# Recognizing an exposed strand on phosphoenolpyruvate guanylyltransferase

A surface that mixes nonpolar side chains, backbone polar groups and flexible charges poses a problem: a binder must displace water from it without leaving polar groups buried and unpaired. The site considered here, on phosphoenolpyruvate guanylyltransferase from Nocardiaceae, is such a surface, formed by a strand and its neighboring loops and helices.

Target sequence: MSAVNHPGSARRGPWVAVIPQRDITSAKSRLLLRPEARQAVVRAMFRDTVSAVQVASQVQAVVVVVDRIQDAAHVRSPGVLPLILPDARGINDALREGGRRARELWPDCRLAGLPADLPSLRSEDLDVALNVAGRHARTFVADRRREGTSLLTAAEGIDLDPKFGGPSRRAHLASGAVETLVPDIESLRRDVDDLDDLLDAAMGETGAALRAVLGSLGHPFDSTSERQIFAYHSVMQ

Starting minibinder, 76 residues: SDEEFREDLIEFLELIKEDPPEAQKEYLKELFKDAKRIVKDEEVRKKIKEILLKYAEELYEEHGVDFSGLKKEIKQ

Here is the predicted structure of the unmutated complex.
Amino acid sequence: MSAVNHPGSARRGPWVAVIPQRDITSAKSRLLLRPEARQAVVRAMFRDTVSAVQVASQVQAVVVVVDRIQDAAHVRSPGVLPLILPDARGINDALREGGRRARELWPDCRLAGLPADLPSLRSEDLDVALNVAGRHARTFVADRRREGTSLLTAAEGIDLDPKFGGPSRRAHLASGAVETLVPDIESLRRDVDDLDDLLDAAMGETGAALRAVLGSLGHPFDSTSERQIFAYHSVMQ
Amino acid sequence: SDEEFREDLIEFLELIKEDPPEAQKEYLKELFKDAKRIVKDEEVRKKIKEILLKYAEELYEEHGVDFSGLKKEIKQ
């Protein structure tokens, strides 16, 4: 028996999540922010994503894959373990190596790979997706544009085989992963890649870390900003 | 660079002193594995081993957490 918990502990789900975050100093250039602000937003989204995943009821642990130890410090929490890979050759390499580390620690775990840019993620939406994923060898969830991937899963003994980057929805379908089409997981589909995405997130609900950074940036990201309210009120109605 | 890794490690170890002792143990185990793979300079590797061994001894003295397995790996 490979159980790592004492009797009477909170139930632990079968999933270990793997969340890569690379190149924080240069990531997300399409946010169109000054470097310091952009980096603060990227770090905040990383923290909010990890926080939401960590508390999902079916997730027993999170492996964060980063370039530097300091990047893992931003998301430090019980059950969140670092893998430092300064030489990773991109997001897919980071996901593969994170999955390998997860299987070293929990040989029978199921794997859930997610990007670090889901600041609006609700843990309940992730749990819904993981419940569906439990019925298949590999599954994925497309982003709201139906072009990218916001979750890729693999059953016990199966590798993630990640194809993130570019038109990853098509690549994951071609690799045999089953697309998860349930309707009530929209927070899991709301990745933030560019300024429009960030402004949209600012008008809605996000995790505490991004909210704080947006508040410190002020106009136009302040939820009380006249321009921000006007712009989103006009579009979102 | 190897020296940047060592400095980052020292800062991280200071930060985690407030974490539960079992979490500290897990961080040391995983970061030692990473250090072995990443750090090539022999002088820096020696310093890192010394840092981790000292930290493990202090954690044992303060909280009773057994690091005998990790110590064995580090001394190899």

Every structure and binding outcome described here is computed, not measured.

In the starting model, the binder's first helix lies against target Ile69, Ala73 and Arg76. Its second helix follows the target strand from Leu81 to Ile84, beside target Arg101. Each trial alters the best design so far, called the parent, and is compared with it.

## Polar contacts with the target backbone

Trial 1 makes p.Asp34Gly in the binder's second helix, and predicted binding is greatly reduced. Asp34 rests against target Leu83 and Ile84, hydrogen-bonds to the Ile84 backbone and forms a salt bridge with Arg101. Glycine keeps no lasting contact, and even the distant bridge from binder Asp8 to target Arg68 disappears. The carboxylate probably fixes the helix on the strand, although glycine may also weaken the helix itself.

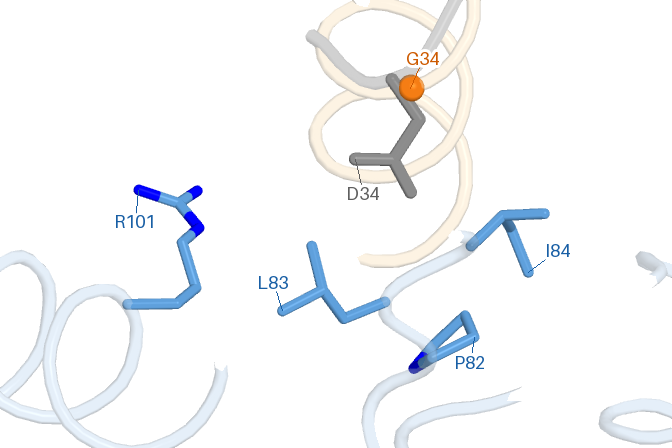
The p.Asp34Gly change, with the old side chain in gray, the new residue in orange, and target Pro82, Leu83, Ile84 and Arg101 in blue. Dashes in these pictures mark polar contacts in a single prediction; the text counts only contacts that most of the models share.

In trial 2, p.Tyr27Phe, earlier in the same helix, leaves predicted binding essentially unchanged. Tyrosine touches target Arg76 and Leu81 and hydrogen-bonds to the Ser77 backbone. Phenylalanine, lacking the hydroxyl, lies against target Pro82 instead, while binder Pro20 and Ala23 reach target Pro78. The new packing may offset the lost bond. The parent keeps tyrosine.

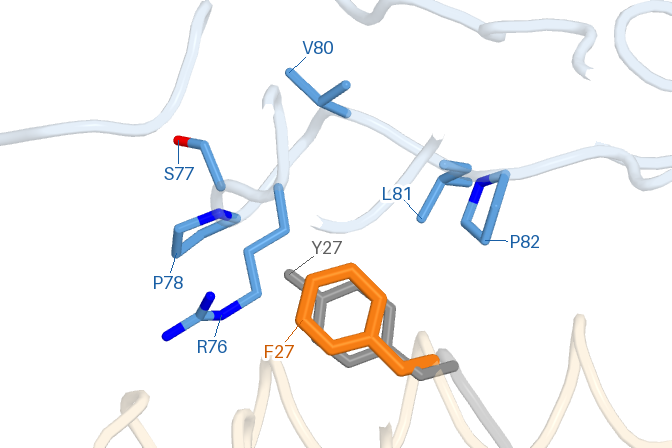
The p.Tyr27Phe change beside target Arg76, Ser77, Pro78, Leu81 and Pro82.

## The patch around target Ile69

Trial 3 introduces p.Phe5Trp in the first helix and comes out far behind in the prediction. Either ring contacts target Ile69, but with tryptophan, binder Phe12, Leu15 and Asp19 all stop packing against target Arg76. A new hydrogen bond from the Leu15 backbone to that arginine and added contact with target Pro78 do not compensate. The larger indole plausibly shifts how the whole helix sits.

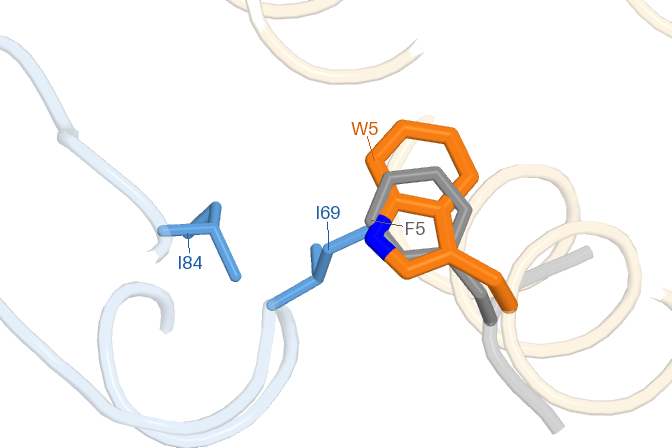
The p.Phe5Trp change with target Ile69 and Ile84.

Trial 4 combines p.Asp8Glu and p.Glu26Met, and predicted binding is improved. In the first helix, Glu8 retains aspartate's salt bridge to target Arg68 and its contacts with Ile69 and Gln70. The longer side chain also lies along Arg68, and a hydrogen bond to the Ile69 backbone replaces one to Gln70. In the second helix, Met26 settles against target Leu81, which glutamate only grazed, while binder Tyr27 loses contact with target Arg76.

Greater reach and a nonpolar partner for leucine are both reasonable explanations, but the trial cannot separate them. Both changes pass into the new parent.

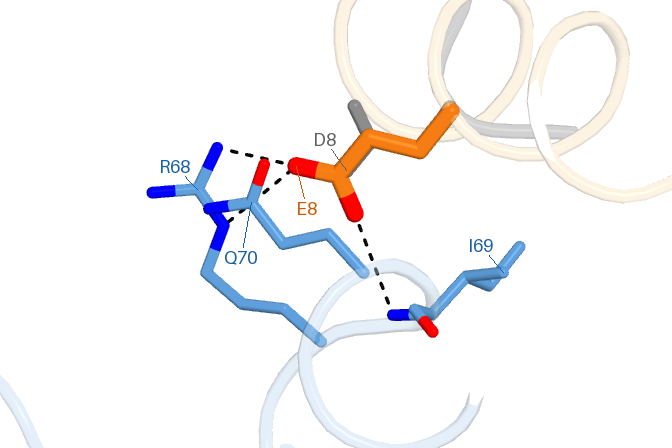
The p.Asp8Glu change among target Arg68, Ile69 and Gln70.

The change in trial 5, p.Phe5Met, is computed to be unfavorable. Methionine meets target Ile69 just as phenylalanine does, so the contacts alone do not explain the loss. Together with the tryptophan result, this suggests a need for a particular shape, which the phenyl ring supplies better than a flexible chain or a larger ring.

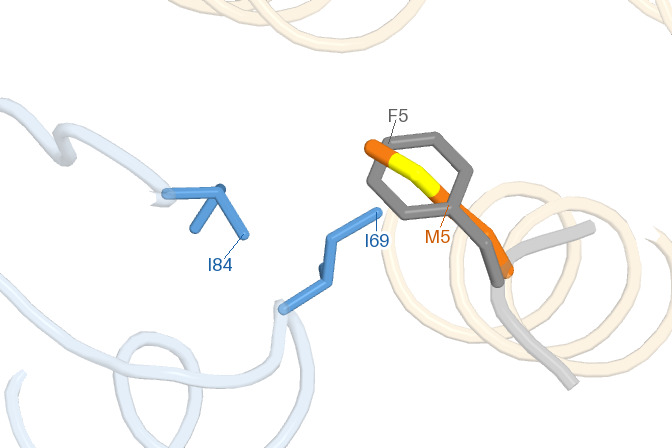
The p.Phe5Met change with target Ile69 and Ile84.

## Along the binder's second helix

With p.Lys33Met and p.Ile38Leu together in trial 6, predicted binding is sharply reduced. Lys33 only skims target Arg101 and Glu104, and methionine likewise just brushes Arg101. Leu38 keeps isoleucine's partners, target Ile84 and Pro86. The losses appear farther away: binder Leu9 leaves target Ile69, and binder Tyr27 leaves target Leu81 and Pro82. Moving the side-chain branch at position 38 might tilt the binder, but this pair alone cannot assign the cause.

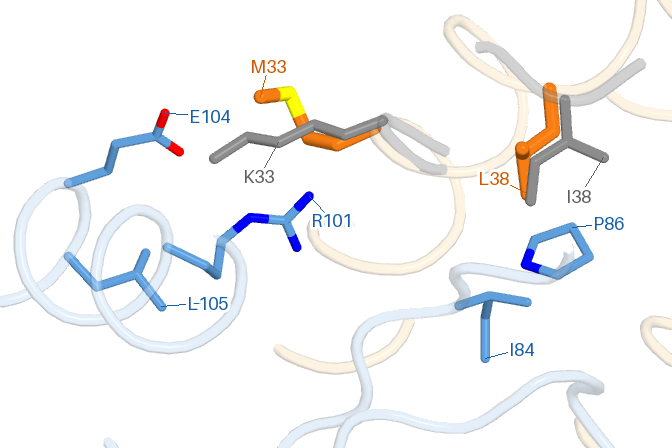
The p.Ile38Leu and p.Lys33Met changes with target Ile84, Pro86, Arg101 and Glu104.

Trial 7, p.Glu30Val, comes out ahead in the prediction. Glutamate forms a salt bridge with target Arg101 and touches Leu105, whereas valine sits against target Pro82. Binder Tyr27 gives up that proline, and binder Ala23 gains target Pro78. A compact nonpolar contact is apparently worth more here than the ion pair, perhaps because binder Asp34 already offers Arg101 a countercharge. Val30 joins the parent.

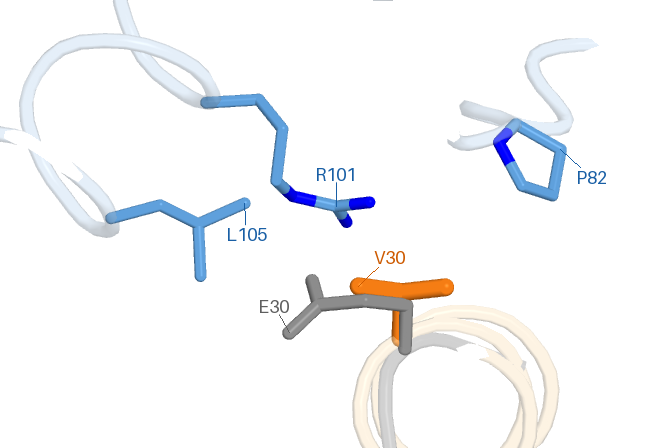
The p.Glu30Val change near target Pro82, Arg101 and Leu105.

In trial 8, p.Glu22Gly and p.Ala23Thr are predicted to be tolerated, without gain. At this end of the second helix, position 22 has no stable target contact as either residue. Threonine only brushes target Pro78, where alanine packed, and binder Pro20 also loses that contact, while binder Tyr27 regains target Pro82. The Pro78 contacts seem exchangeable, and the parent stays as it is.

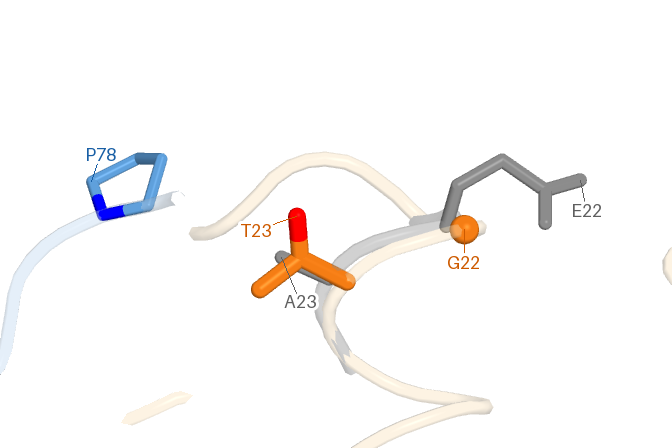
The p.Ala23Thr and p.Glu22Gly changes with target Pro78.

Trial 9 makes p.Lys33Met alone, and predicted binding is about the same. In this parent, Lys33 forms a salt bridge with target Glu104, which methionine trades for packing against Arg101. Binder Lys29 and Asp34 gain contacts with target Leu105 and Leu83, respectively, while binder Leu9 and Leu31 lose target Ile69 and Pro82. The change is not kept. Its neutrality points toward p.Ile38Leu as the problem in trial 6, with the caution that the parents differ.

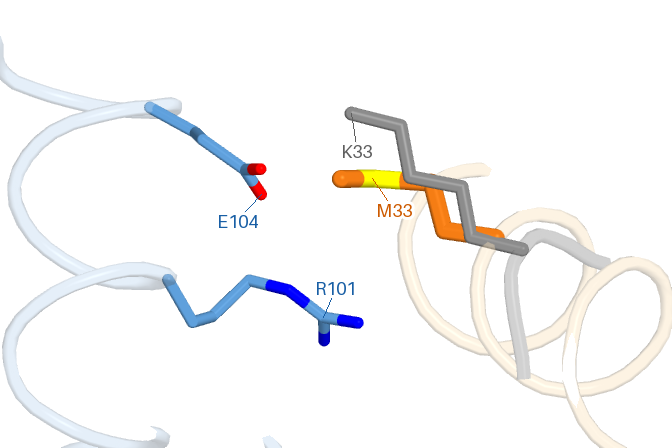
The p.Lys33Met change beside target Arg101 and Glu104.

## The charged flanks

Trial 10 pairs p.Leu9Met with p.Asp19Glu, and the combination is predicted to be damaging. Met9, in the first helix, still touches target Ile69. Glu19, in the following loop, preserves the salt bridge to target Arg76 and adds contact with Pro78. Binder Tyr27 gains target Pro82 and a hydrogen bond to the Val80 backbone, but binder Phe12, Ala23 and Leu31 lose target Arg76, Pro78 and Pro82, respectively. These conservative changes may disturb neighboring packing, though neither can be blamed individually.

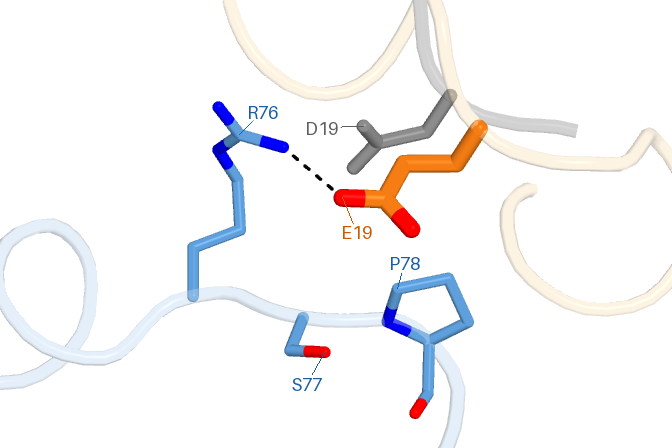
The p.Asp19Glu change with target Arg76, Ser77 and Pro78.

Predicted binding is effectively unchanged by p.Leu15Glu in trial 11. Leucine, in the first helix, lies against target Arg76, while glutamate engages it through a backbone hydrogen bond, with no salt bridge despite the opposite charges. Binder Tyr27 and Val30 gain target Pro82 and Leu105, and binder Ala23 loses target Pro78. Position 15 appears to accept either chemistry, and leucine remains.

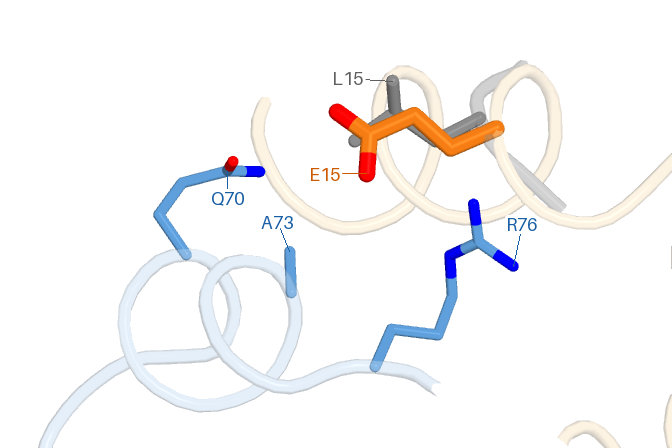
The p.Leu15Glu change near target Gln70, Ala73 and Arg76.

Trial 12, p.Glu18Val with p.Lys33Met, comes out level with the parent in the prediction. Loop residue 18 goes from no lasting contact to a glancing one with target Arg76. Met33 again gives up the salt bridge, this time resting against both target Arg101 and Glu104. Elsewhere, binder Lys29 and Val30 reach target Leu105, and binder Leu31 moves from target Pro82 to Ile69, which binder Leu9 leaves. The charge at position 33 again looks dispensable, and neither change is adopted.

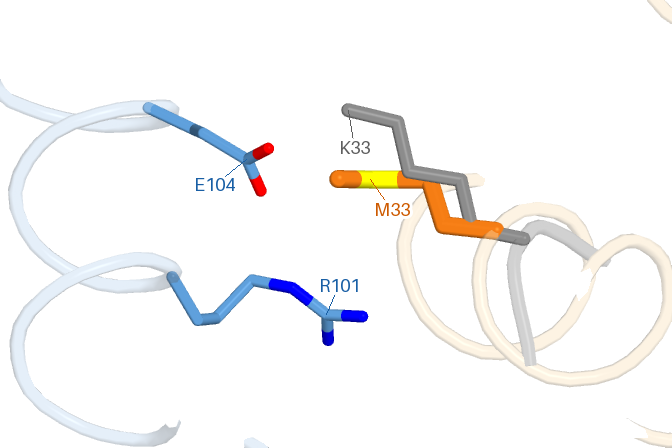
The p.Lys33Met change with target Arg101 and Glu104.

In trial 13, p.Glu8Ala and p.Leu15Phe are together computed to be unfavorable. Alanine still touches target Ile69 and Gln70, but loses all contact with Arg68 and the hydrogen bond to the Ile69 backbone. Phe15 covers target Ala73 as well as Arg76, while binder Phe12 loses Arg76 and binder Leu31 loses target Pro82. Removal of the carboxylate is a likely cause, although crowding by the new ring cannot be excluded.

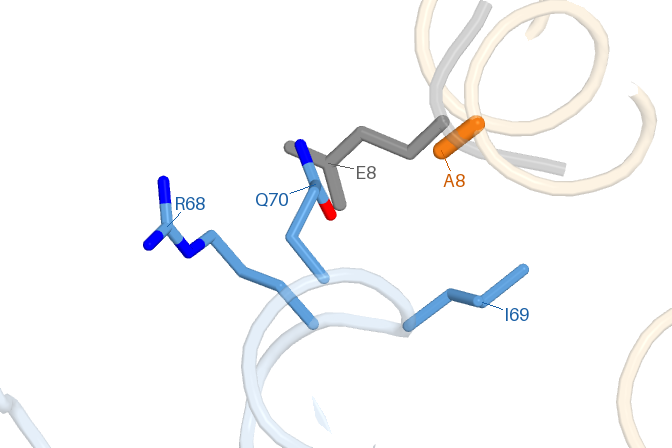
The p.Glu8Ala change among target Arg68, Ile69 and Gln70.

## The strand from target Leu81 to Ile84

Trial 14 makes p.Met26Val and p.Arg37Tyr, and predicted binding is greatly reduced. In the parent, Met26 spans target Leu81 and Leu105, and Arg37 hydrogen-bonds to the target Ile84 backbone despite the nearby positive charge of Arg101. The variant cannot be placed reliably on the target, so its contacts are unknown. Valine may be too short, tyrosine may be unable to reproduce the hydrogen bond, or both.

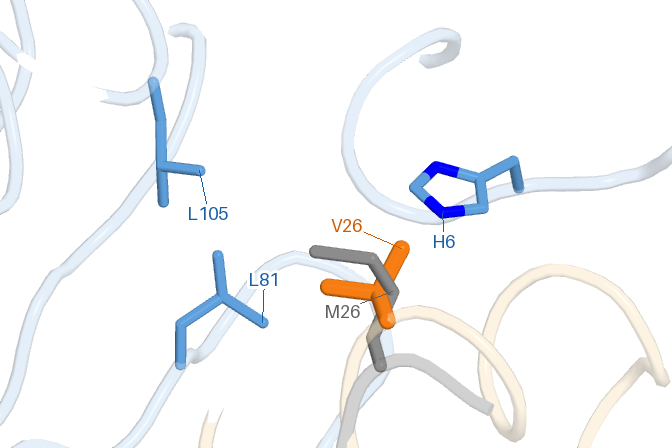
The p.Met26Val change with target His6, Leu81 and Leu105.

The change in trial 15, p.Asp34Phe, is predicted to be severely damaging. No dependable bound arrangement emerges. A phenyl ring can supply neither aspartate's hydrogen bond to the target Ile84 backbone nor its salt bridge to Arg101. Since glycine and phenylalanine both fare so poorly, the simplest inference is that this position needs the carboxylate.

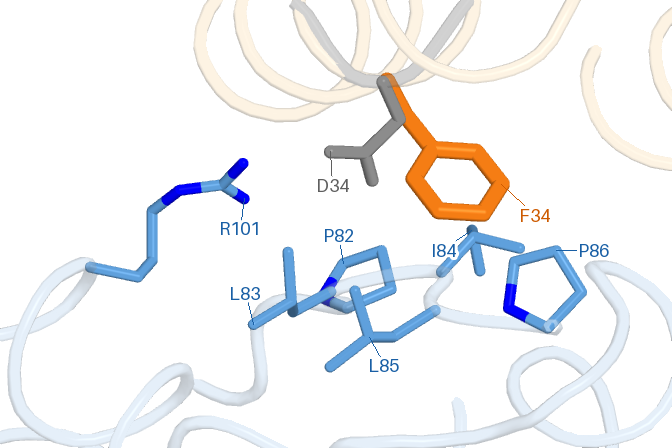
The p.Asp34Phe variant laid onto the parent's pose, with target Pro82 through Pro86 and Arg101.

Trial 16 combines p.Ile16Val and p.Val30Ile and comes out behind in the prediction. In the first helix, Val16 contacts target Arg76, which isoleucine hardly reached. Ile30 keeps target Pro82 and adds Leu81, and binder Tyr27 also gains Pro82. However, binder Ala23, Met26 and Leu31 lose target Pro78, Leu105 and Pro82, respectively. Extra bulk at position 30 may displace its neighbors, though the two changes are not tested apart.

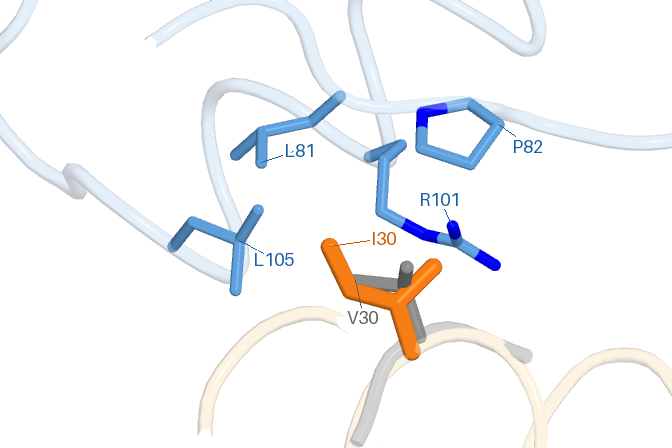
The p.Val30Ile change near target Leu81, Pro82, Arg101 and Leu105.

## The interface as a whole

The best design is the one from trial 7, carrying p.Asp8Glu, p.Glu26Met and p.Glu30Val. Its predicted binding is greatly improved over the start, and its interface is modelled with confidence.

Final sequence: SDEEFREELIEFLELIKEDPPEAQKMYLKVLFKDAKRIVKDEEVRKKIKEILLKYAEELYEEHGVDFSGLKKEIKQ

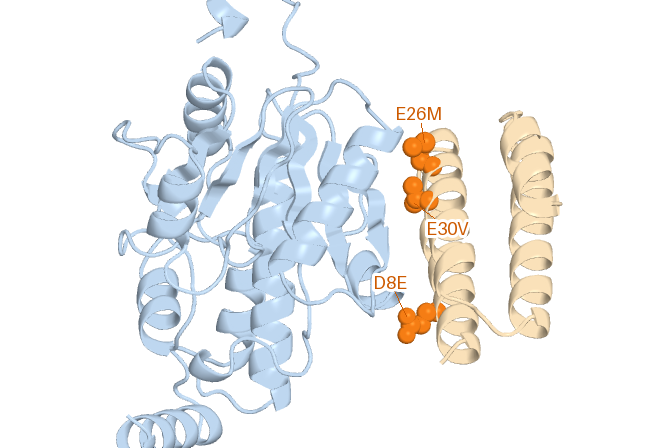
The whole final complex, with the target in pale blue, the binder in pale orange and the side chains that differ from the start as orange spheres.

The predictions favor a binder that pairs carboxylates with both an arginine and the target backbone. The clearest case is binder Asp34, which engages target Arg101 and Ile84. Binder Glu8 does the same at target Arg68 and Ile69, although its support comes from paired changes.

They also favor closely sized nonpolar side chains: phenylalanine at binder position 5 against target Ile69, and valine at position 30 against target Pro82. Paired trials further suggest keeping the binder's long Met26 across target Leu81 and Leu105, and its hydrogen-bonding Arg37 and beta-branched Ile38 at target Ile84. Binder positions 15, 18, 22, 23 and 33 allow some variation, and the Tyr27 hydroxyl appears optional.

The predictions argue against removing the carboxylate at position 34, enlarging the ring at position 5 or replacing it with a flexible chain, and assuming that similar nonpolar residues are interchangeable. On this surface, a change can keep its own contacts and still reduce predicted binding while packing is lost elsewhere.